The target is a DUF2634 domain-containing protein from Eubacteriales, possibly a single domain of it.

Target sequence: MQDIKFDFNNSIIIKNNDVIKIEDNEQILQNIKIEMLTNEGDVFYDLEFGYSLYDFLHREINEMLIHEIRHRIITKLSRRPYVDSSSINIQSKQKTDKLIFNVRFYINEYFSEITLLLDRVKVEVI

Starting nanobody, numbered sequentially along the chain: QVQLVESGGGLVQAGDSLTLSCAASGRTISDYSMGWFRQHPGKEREFVASISWDRGRTYYADSVKGRFTISRDDVKNMVYLQMNSLKPEDTAVYYCAASDLYGILRWEDVYDYWGQGTQVTVSS

In silico complex, binder last:
């Protein structure tokens, strides 16, 4: 007997007493975060993997830089087939010498959110 | 501009619980991500907890995870920090803060509005 239960509020699919899908979405989100911290060309088996955000750290902060970073995020997220590219929403703000980007999107049917901080020396993601 | 006033601090014993409140005025907090920070004597202010302005998402410093709970009541314009299993290491001035950015925000620089702080002292 096969039991299939859906719990869309907790993003859990239970099939044959196995918990699936929620771990897949968390792994996908973690992989996106790793890519944000990776430079293109550093992963030899996938030379296009990475956001190369470290290239921006020494640049003068202005609206053009913010636009370039937003574009890079949208382009890289949109390459992933399970990301709903029409759902991508990015809020950006400059606070002194820091840039903060709040990135919202859906992985399949699940809401996802990442906050990026860039300053002169580091890139952080949560 | 939003104004924040913390309350509920005091002297408690290790193992006790305490609830801090942050009353907001001037603007509704429904448009703000909220956070709690604390400052130990002689140290820099450190992150404690954050709650996003929507969807109720929360994030905690490792040192308080499992013991502290941040919550918000947008109708009452209040933010709370429930502190359980208090330790002497939790002794600090606790600050409520607000940011107009979405999401989970652990960096103090992104918060624009701050309360005056409330003292929490946990004795052995």

All structures and effects on binding described here are computed, not measured.

The first step combines D54E and the CDR3 substitutions L101M, Y102R and D112P. This binder is predicted to bind far more weakly than the starting one, which remains the working design. Originally, D54 and D112 form salt bridges with the target's R104 and K93-neighbouring K95, while L101 and Y102 rest against its Q91. The variant has no reliable pose, so the cause is unclear, though an arginine replacing a tyrosine that lies on target R104 risks repulsion.

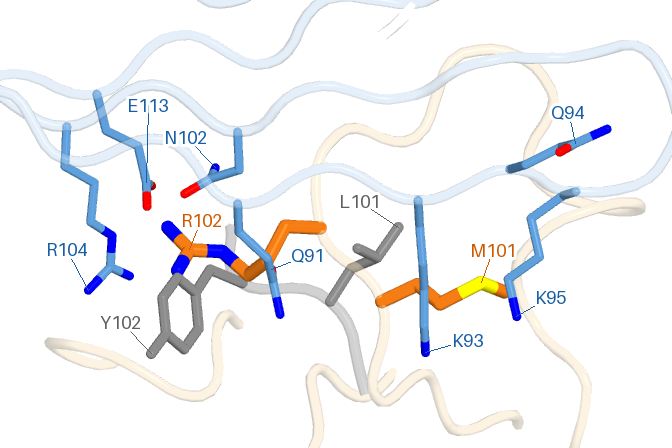
Y102R and L101M overlaid on the earlier pose near target Q91, K93 and R104, with old side chains gray, new ones orange and target residues blue. Only one of the repeated predictions is pictured each time, with dashes for its possible hydrogen bonds; the text follows the consensus of the predictions, so the two can differ.

The W53S substitution in CDR2 is predicted to spare affinity, and is not retained. The tryptophan only grazes the target's R104 and the serine makes no lasting contact, so the large ring appears to contribute little.

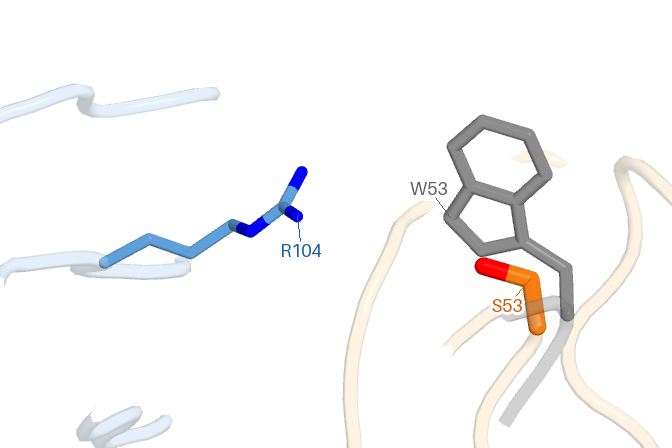
W53S beside target R104.

The computed consequence of G103A in CDR3 is greatly weakened binding, and it is discarded. The glycine lies lightly against the target's N102, R104 and E113; with alanine, no dependable pose emerges. There may be no room for a methyl group, or the loop may need a backbone conformation that favors glycine.

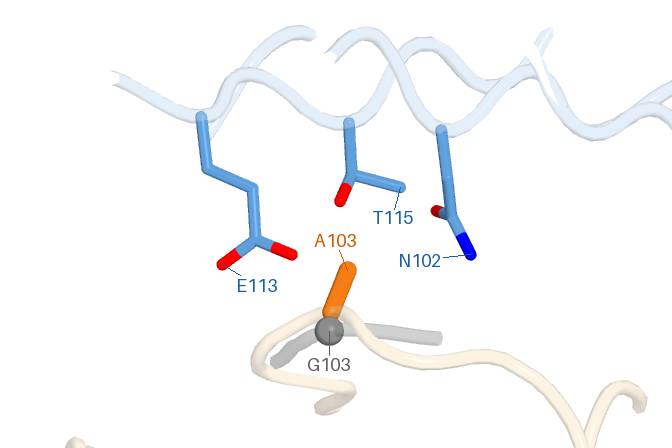
G103A among target N102, E113 and T115.

With S99D and L101M in CDR3, the binder is expected to bind more strongly, and it becomes the working design. S99 had no stable partner, whereas aspartate forms a salt bridge with the target's K93. The longer, flexible methionine keeps leucine's contacts with target Q91, K93 and I100 and also reaches S92, F101 and N102. Either change could account for the gain, which comes despite binder R55 losing its hydrogen bond to target Y106.

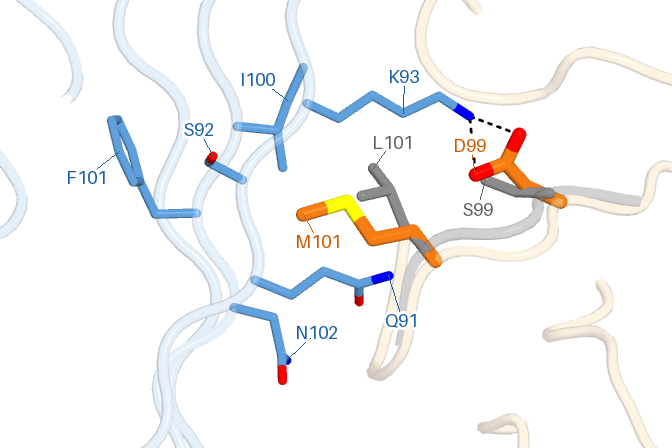
L101M and S99D with target Q91, S92, K93, I100, F101 and N102.

Together, W53S, D54Y, Y59F and Y102Q boost predicted affinity, and all are carried forward. Y54 exchanges a salt bridge with the target's R104 for packing on R104 and F111, and removes a negative charge that sat near target E113. Q102 keeps the backbone hydrogen bond to target Q91 and adds a hydrogen bond to R104. F59 lies on target I126 as tyrosine did, and position 53 stays out of contact. The new chemistry around R104 is a plausible source of the gain, but no substitution is isolated.

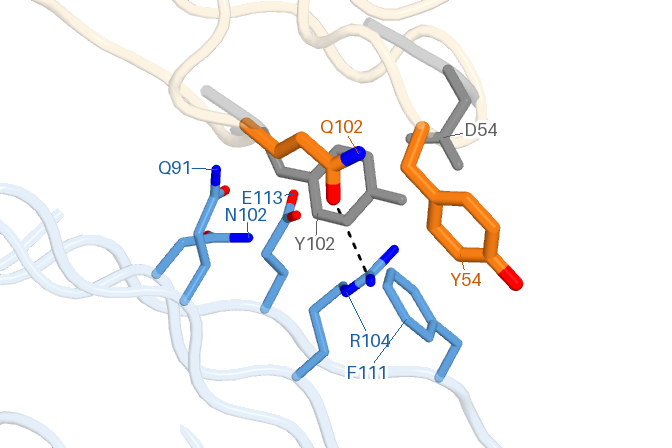
Y102Q and D54Y with target Q91, N102, R104, F111 and E113.

The modelled result of D100F with I104T is weakened binding, so the working design stands. Phenylalanine gives up D100's salt bridge to the target's K93 and its backbone hydrogen bond to Q91. Threonine keeps the backbone bond to target T115 but, being smaller and more polar than isoleucine, no longer packs against I126. Either loss could matter.

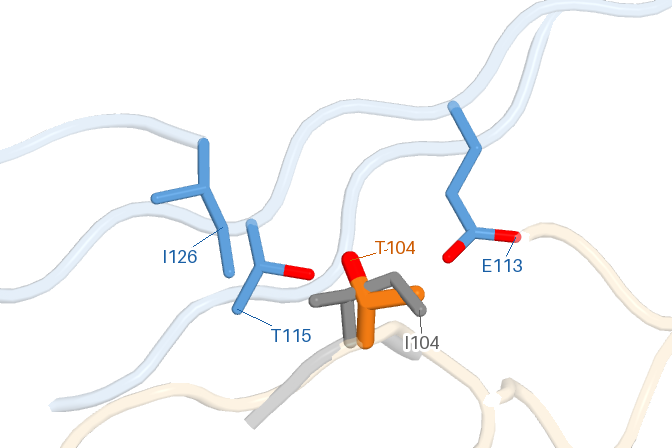
I104T near target E113, T115 and I126.

A binder carrying Y54D, M101L, W107A and D109E is predicted to bind more weakly and is set aside. W107 had covered the target's T115, L117, E124 and I126 and hydrogen-bonded to E124; alanine leaves this patch almost bare. E109 loses the salt bridge to target K98 and sits near the like-charged E124. L101 covers less surface, and D54 trades packing for its former salt bridge. The missing indole is a likely contributor, though the effects cannot be separated.

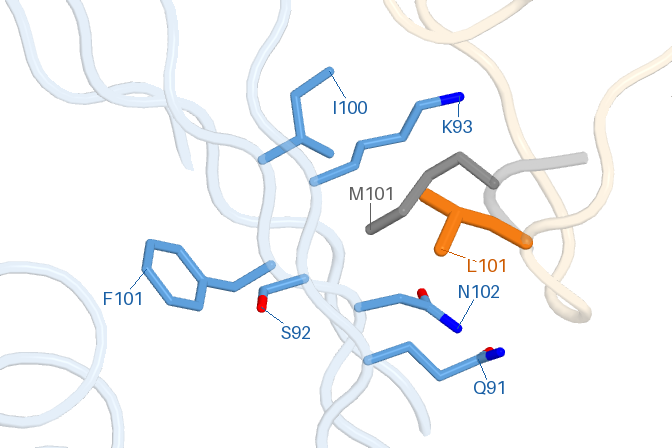
M101L against target Q91, S92, K93, I100, F101 and N102.

The M101E and D112Y pair severely compromises computed affinity and is dropped. No credible pose is found. Glutamate would put a charge where methionine packs on partly nonpolar surface, including the target's I100 and F101, and tyrosine cannot replace D112's salt bridges to target K93 and K95.

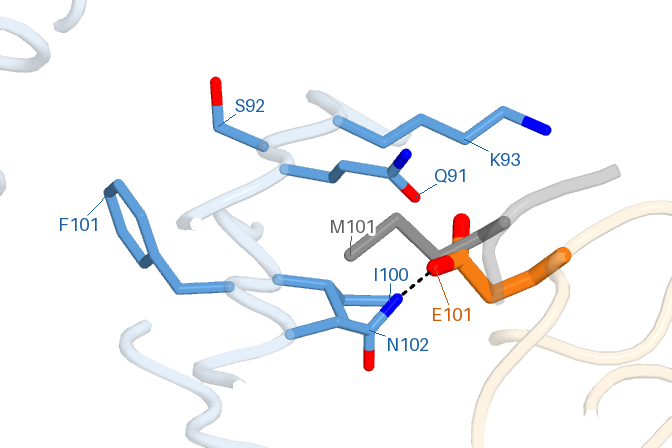
M101E with target Q91, S92, K93, I100, F101 and N102.

L105P in CDR3 brings greatly weakened binding in the prediction, leaving the working design unchanged. Leucine only brushes the target's I100 and T115, and proline does pack on I126. The neighbouring binder residue I104, however, loses both its backbone hydrogen bond to T115 and its own contact with I126. Proline's constrained backbone probably reshapes the loop.

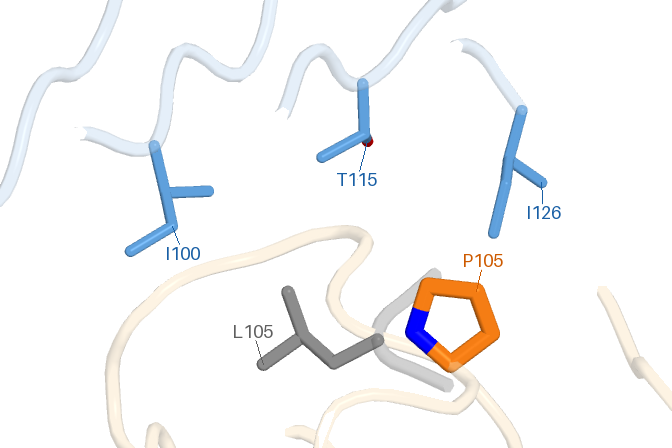
L105P near target I100, T115 and I126.

With L105R and R106K, the binder is expected to bind more weakly, and neither is kept. Lysine reproduces R106's salt bridge to the target's E124 and its packing on I126, while R105 makes only glancing contact. Farther along the loop, binder D100 and Q102 lose their backbone hydrogen bonds to target Q91, suggesting that CDR3 shifts.

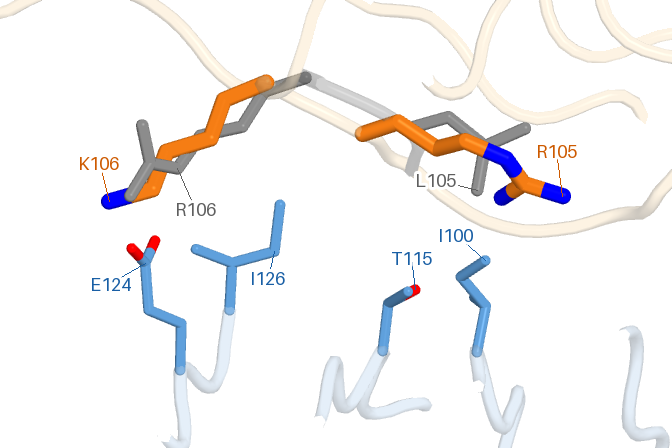
R106K and L105R with target I100, T115, E124 and I126.

The D100R substitution leaves predicted affinity about the same and is not adopted. The salt bridge to the target's K93 and the backbone bond to Q91 disappear, while binder V110 gains a backbone hydrogen bond to K93. Since even a charge reversal is tolerated, the earlier decline with D100F and I104T more likely reflects the threonine or the phenylalanine itself than the missing aspartate.

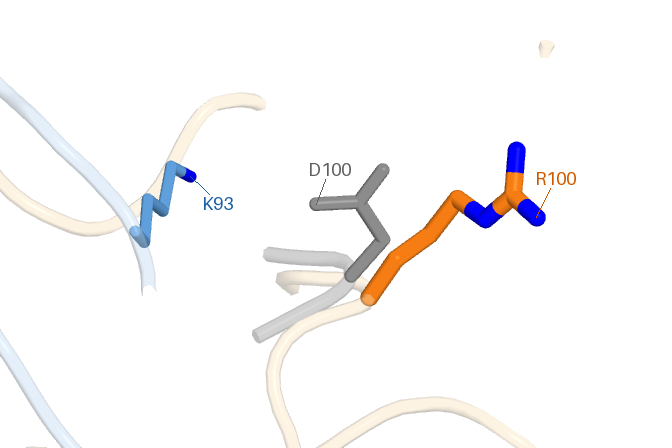
D100R beside target K93.

The computed consequence of D99N with I104V is preserved binding, and the working design stays. Asparagine replaces salt bridges to the target's K93 and K95 with a hydrogen bond to K93, which apparently suffices. Valine keeps both the backbone bond to target T115 and the packing on I126. Similarly sized threonine lost that packing, which suggests that nonpolar character matters here.

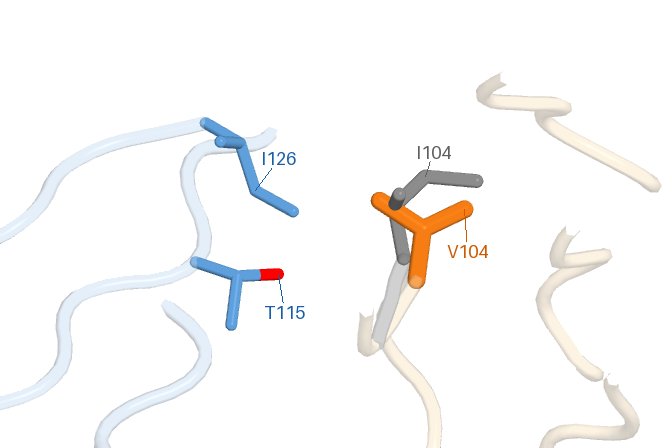
I104V with target T115 and I126.

A binder with R106F and D109N is predicted to bind more weakly and is not pursued. The new residues still pack on the target's I126 and K98 respectively, but the salt bridges to E124 and K98 are gone. At least one of these charge pairs probably supplies something that packing cannot.

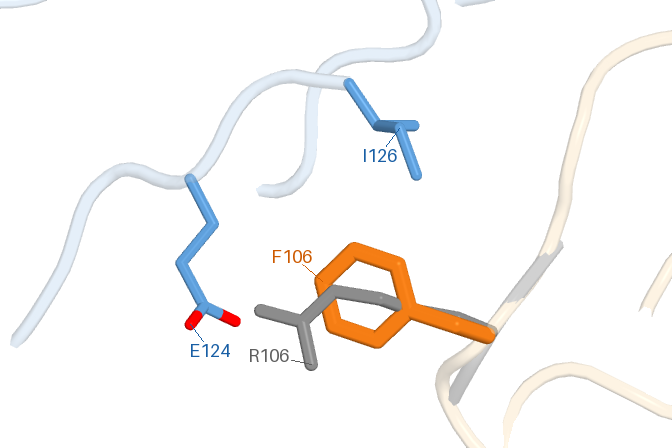
R106F with target E124 and I126.

Y54F with M101L spares modelled affinity, and the working design is kept. Phenylalanine lies on the target's R104 and F111 as tyrosine does, so the hydroxyl seems dispensable. Leucine covers less than methionine, while binder Q102 adds contacts with target N102 and R104. Methionine's extra reach therefore appears not to be essential in this setting.

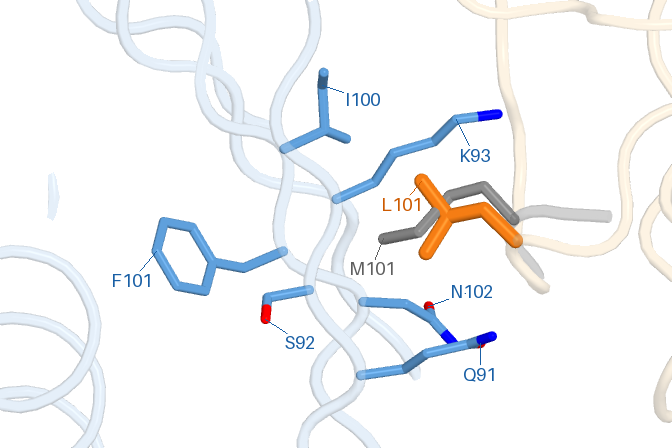
M101L beside target Q91, S92, K93, I100, F101 and N102.

The expected result of Q102K with R106K is preserved binding, and neither is carried forward. K102 retains the backbone bond to the target's Q91 and packs on N102 and R104, so a positive charge can be accommodated here. K106 again pairs with target E124, which makes L105R the likelier cause of the earlier loss with R106K.

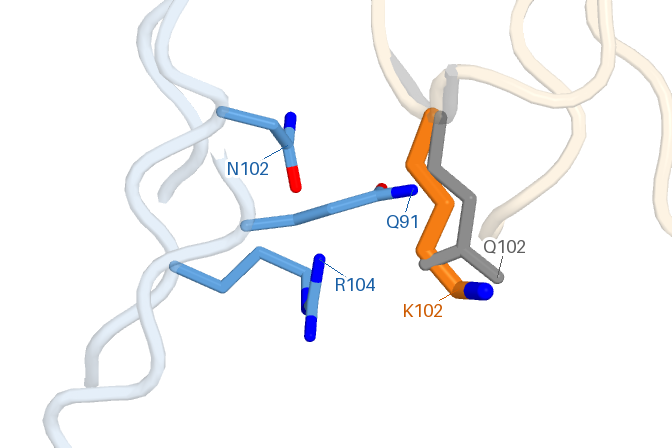
Q102K with target Q91, N102 and R104.

Given R57M, D99S, I104M and L105W, the binder is predicted to bind far more weakly and is discarded. M57 forfeits the salt bridge to the target's E113, and S99 those to K93 and K95. Tryptophan packs on target I100, N102 and T115, but its neighbour M104 loses the backbone bond to T115 and hardly reaches I126. The added bulk may displace the loop, although the lost charges could matter as much.

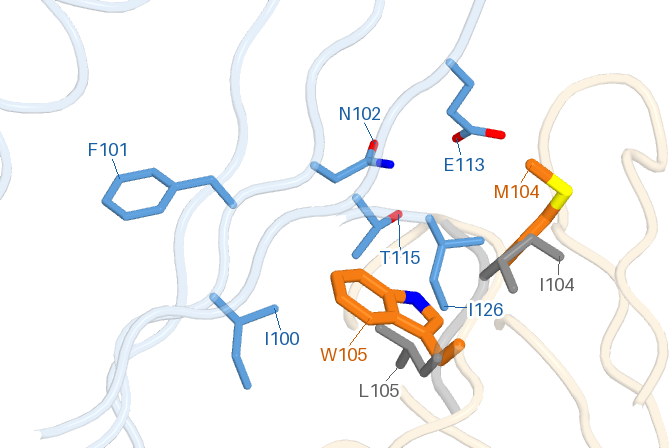
L105W and I104M with target I100, N102, E113, T115 and I126.

The R55I substitution in CDR2 boosts predicted affinity and enters the working design. Arginine packed on the target's F111 and hydrogen-bonded to Y106; isoleucine packs on F111 and E113. Binder S52 and S53 now form hydrogen bonds to target E113 and R104 respectively. A compact nonpolar side chain seems to let the loop settle closer to the target.

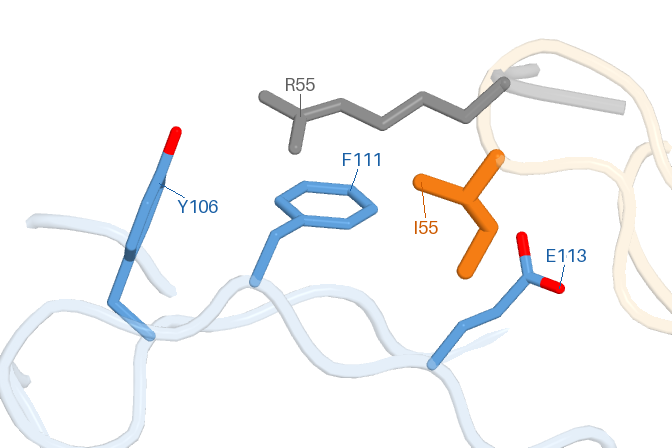
R55I with target Y106, F111 and E113.

The computed consequence of S53E is greatly weakened binding, and serine stays. Glutamate turns the hydrogen bond with the target's R104 into a salt bridge, but also brings negative charge close to target E113. Binder S52 loses its bond to E113, and I55 comes off target F111. Repulsion and loop displacement plausibly outweigh the new ion pair.

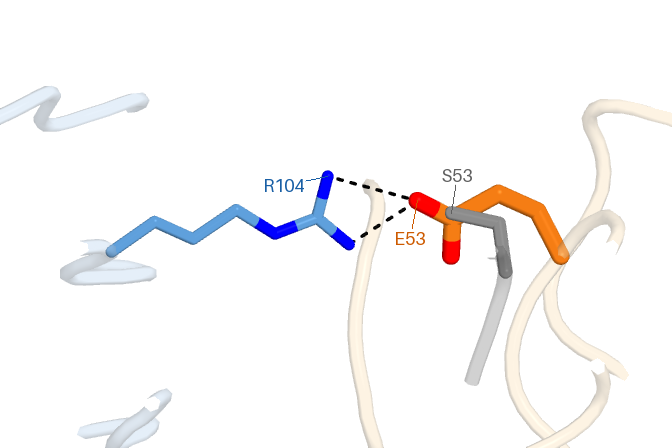
S53E beside target R104.

The best design overall carries W53S, D54Y, R55I, Y59F, S99D, L101M and Y102Q. It has a confidently modelled interface and is predicted to bind far more strongly than the starting nanobody.

Final sequence: QVQLVESGGGLVQAGDSLTLSCAASGRTISDYSMGWFRQHPGKEREFVASISSYIGRTFYADSVKGRFTISRDDVKNMVYLQMNSLKPEDTAVYYCAADDMQGILRWEDVYDYWGQGTQVTVSS

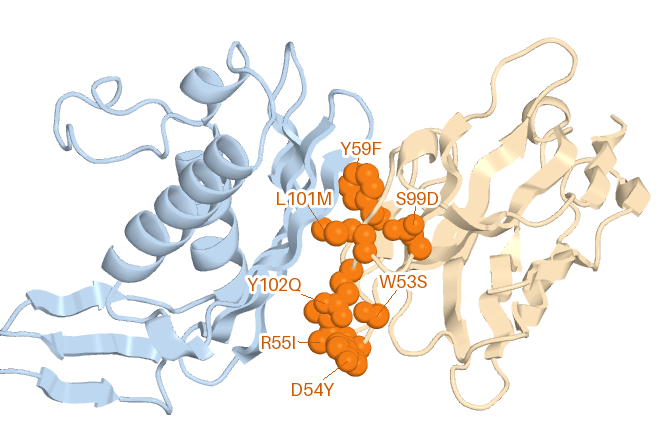
The final complex, with the target pale blue, the binder pale orange and side chains that differ from the start as orange spheres.

The predictions favor a binder whose CDR3 lies along the target's strands, with backbone hydrogen bonds from Q102 to target Q91 and from I104 to target T115. Binder position 101 suits methionine or leucine, 104 suits isoleucine or valine, and W107 covers the patch around target L117 and I126. Charges are best matched to their partners: arginine or lysine at 106 for target E124, R57 for target E113, and aspartates at 109 and 112 for target K98, K93 and K95. Position 99 accepts aspartate or asparagine, and 100 and 102 allow some latitude. Much of this evidence comes from combined substitutions.

In CDR2, the predictions favor serine at 53, an aromatic ring at 54 and isoleucine at 55 against the target's R104, F111 and E113. They argue against glutamate at 53, enlarging G103 and placing proline at 105, and less directly against arginine or tryptophan at 105 and glutamate at 101. An added contact is a poor trade when it appears to unseat its neighbours.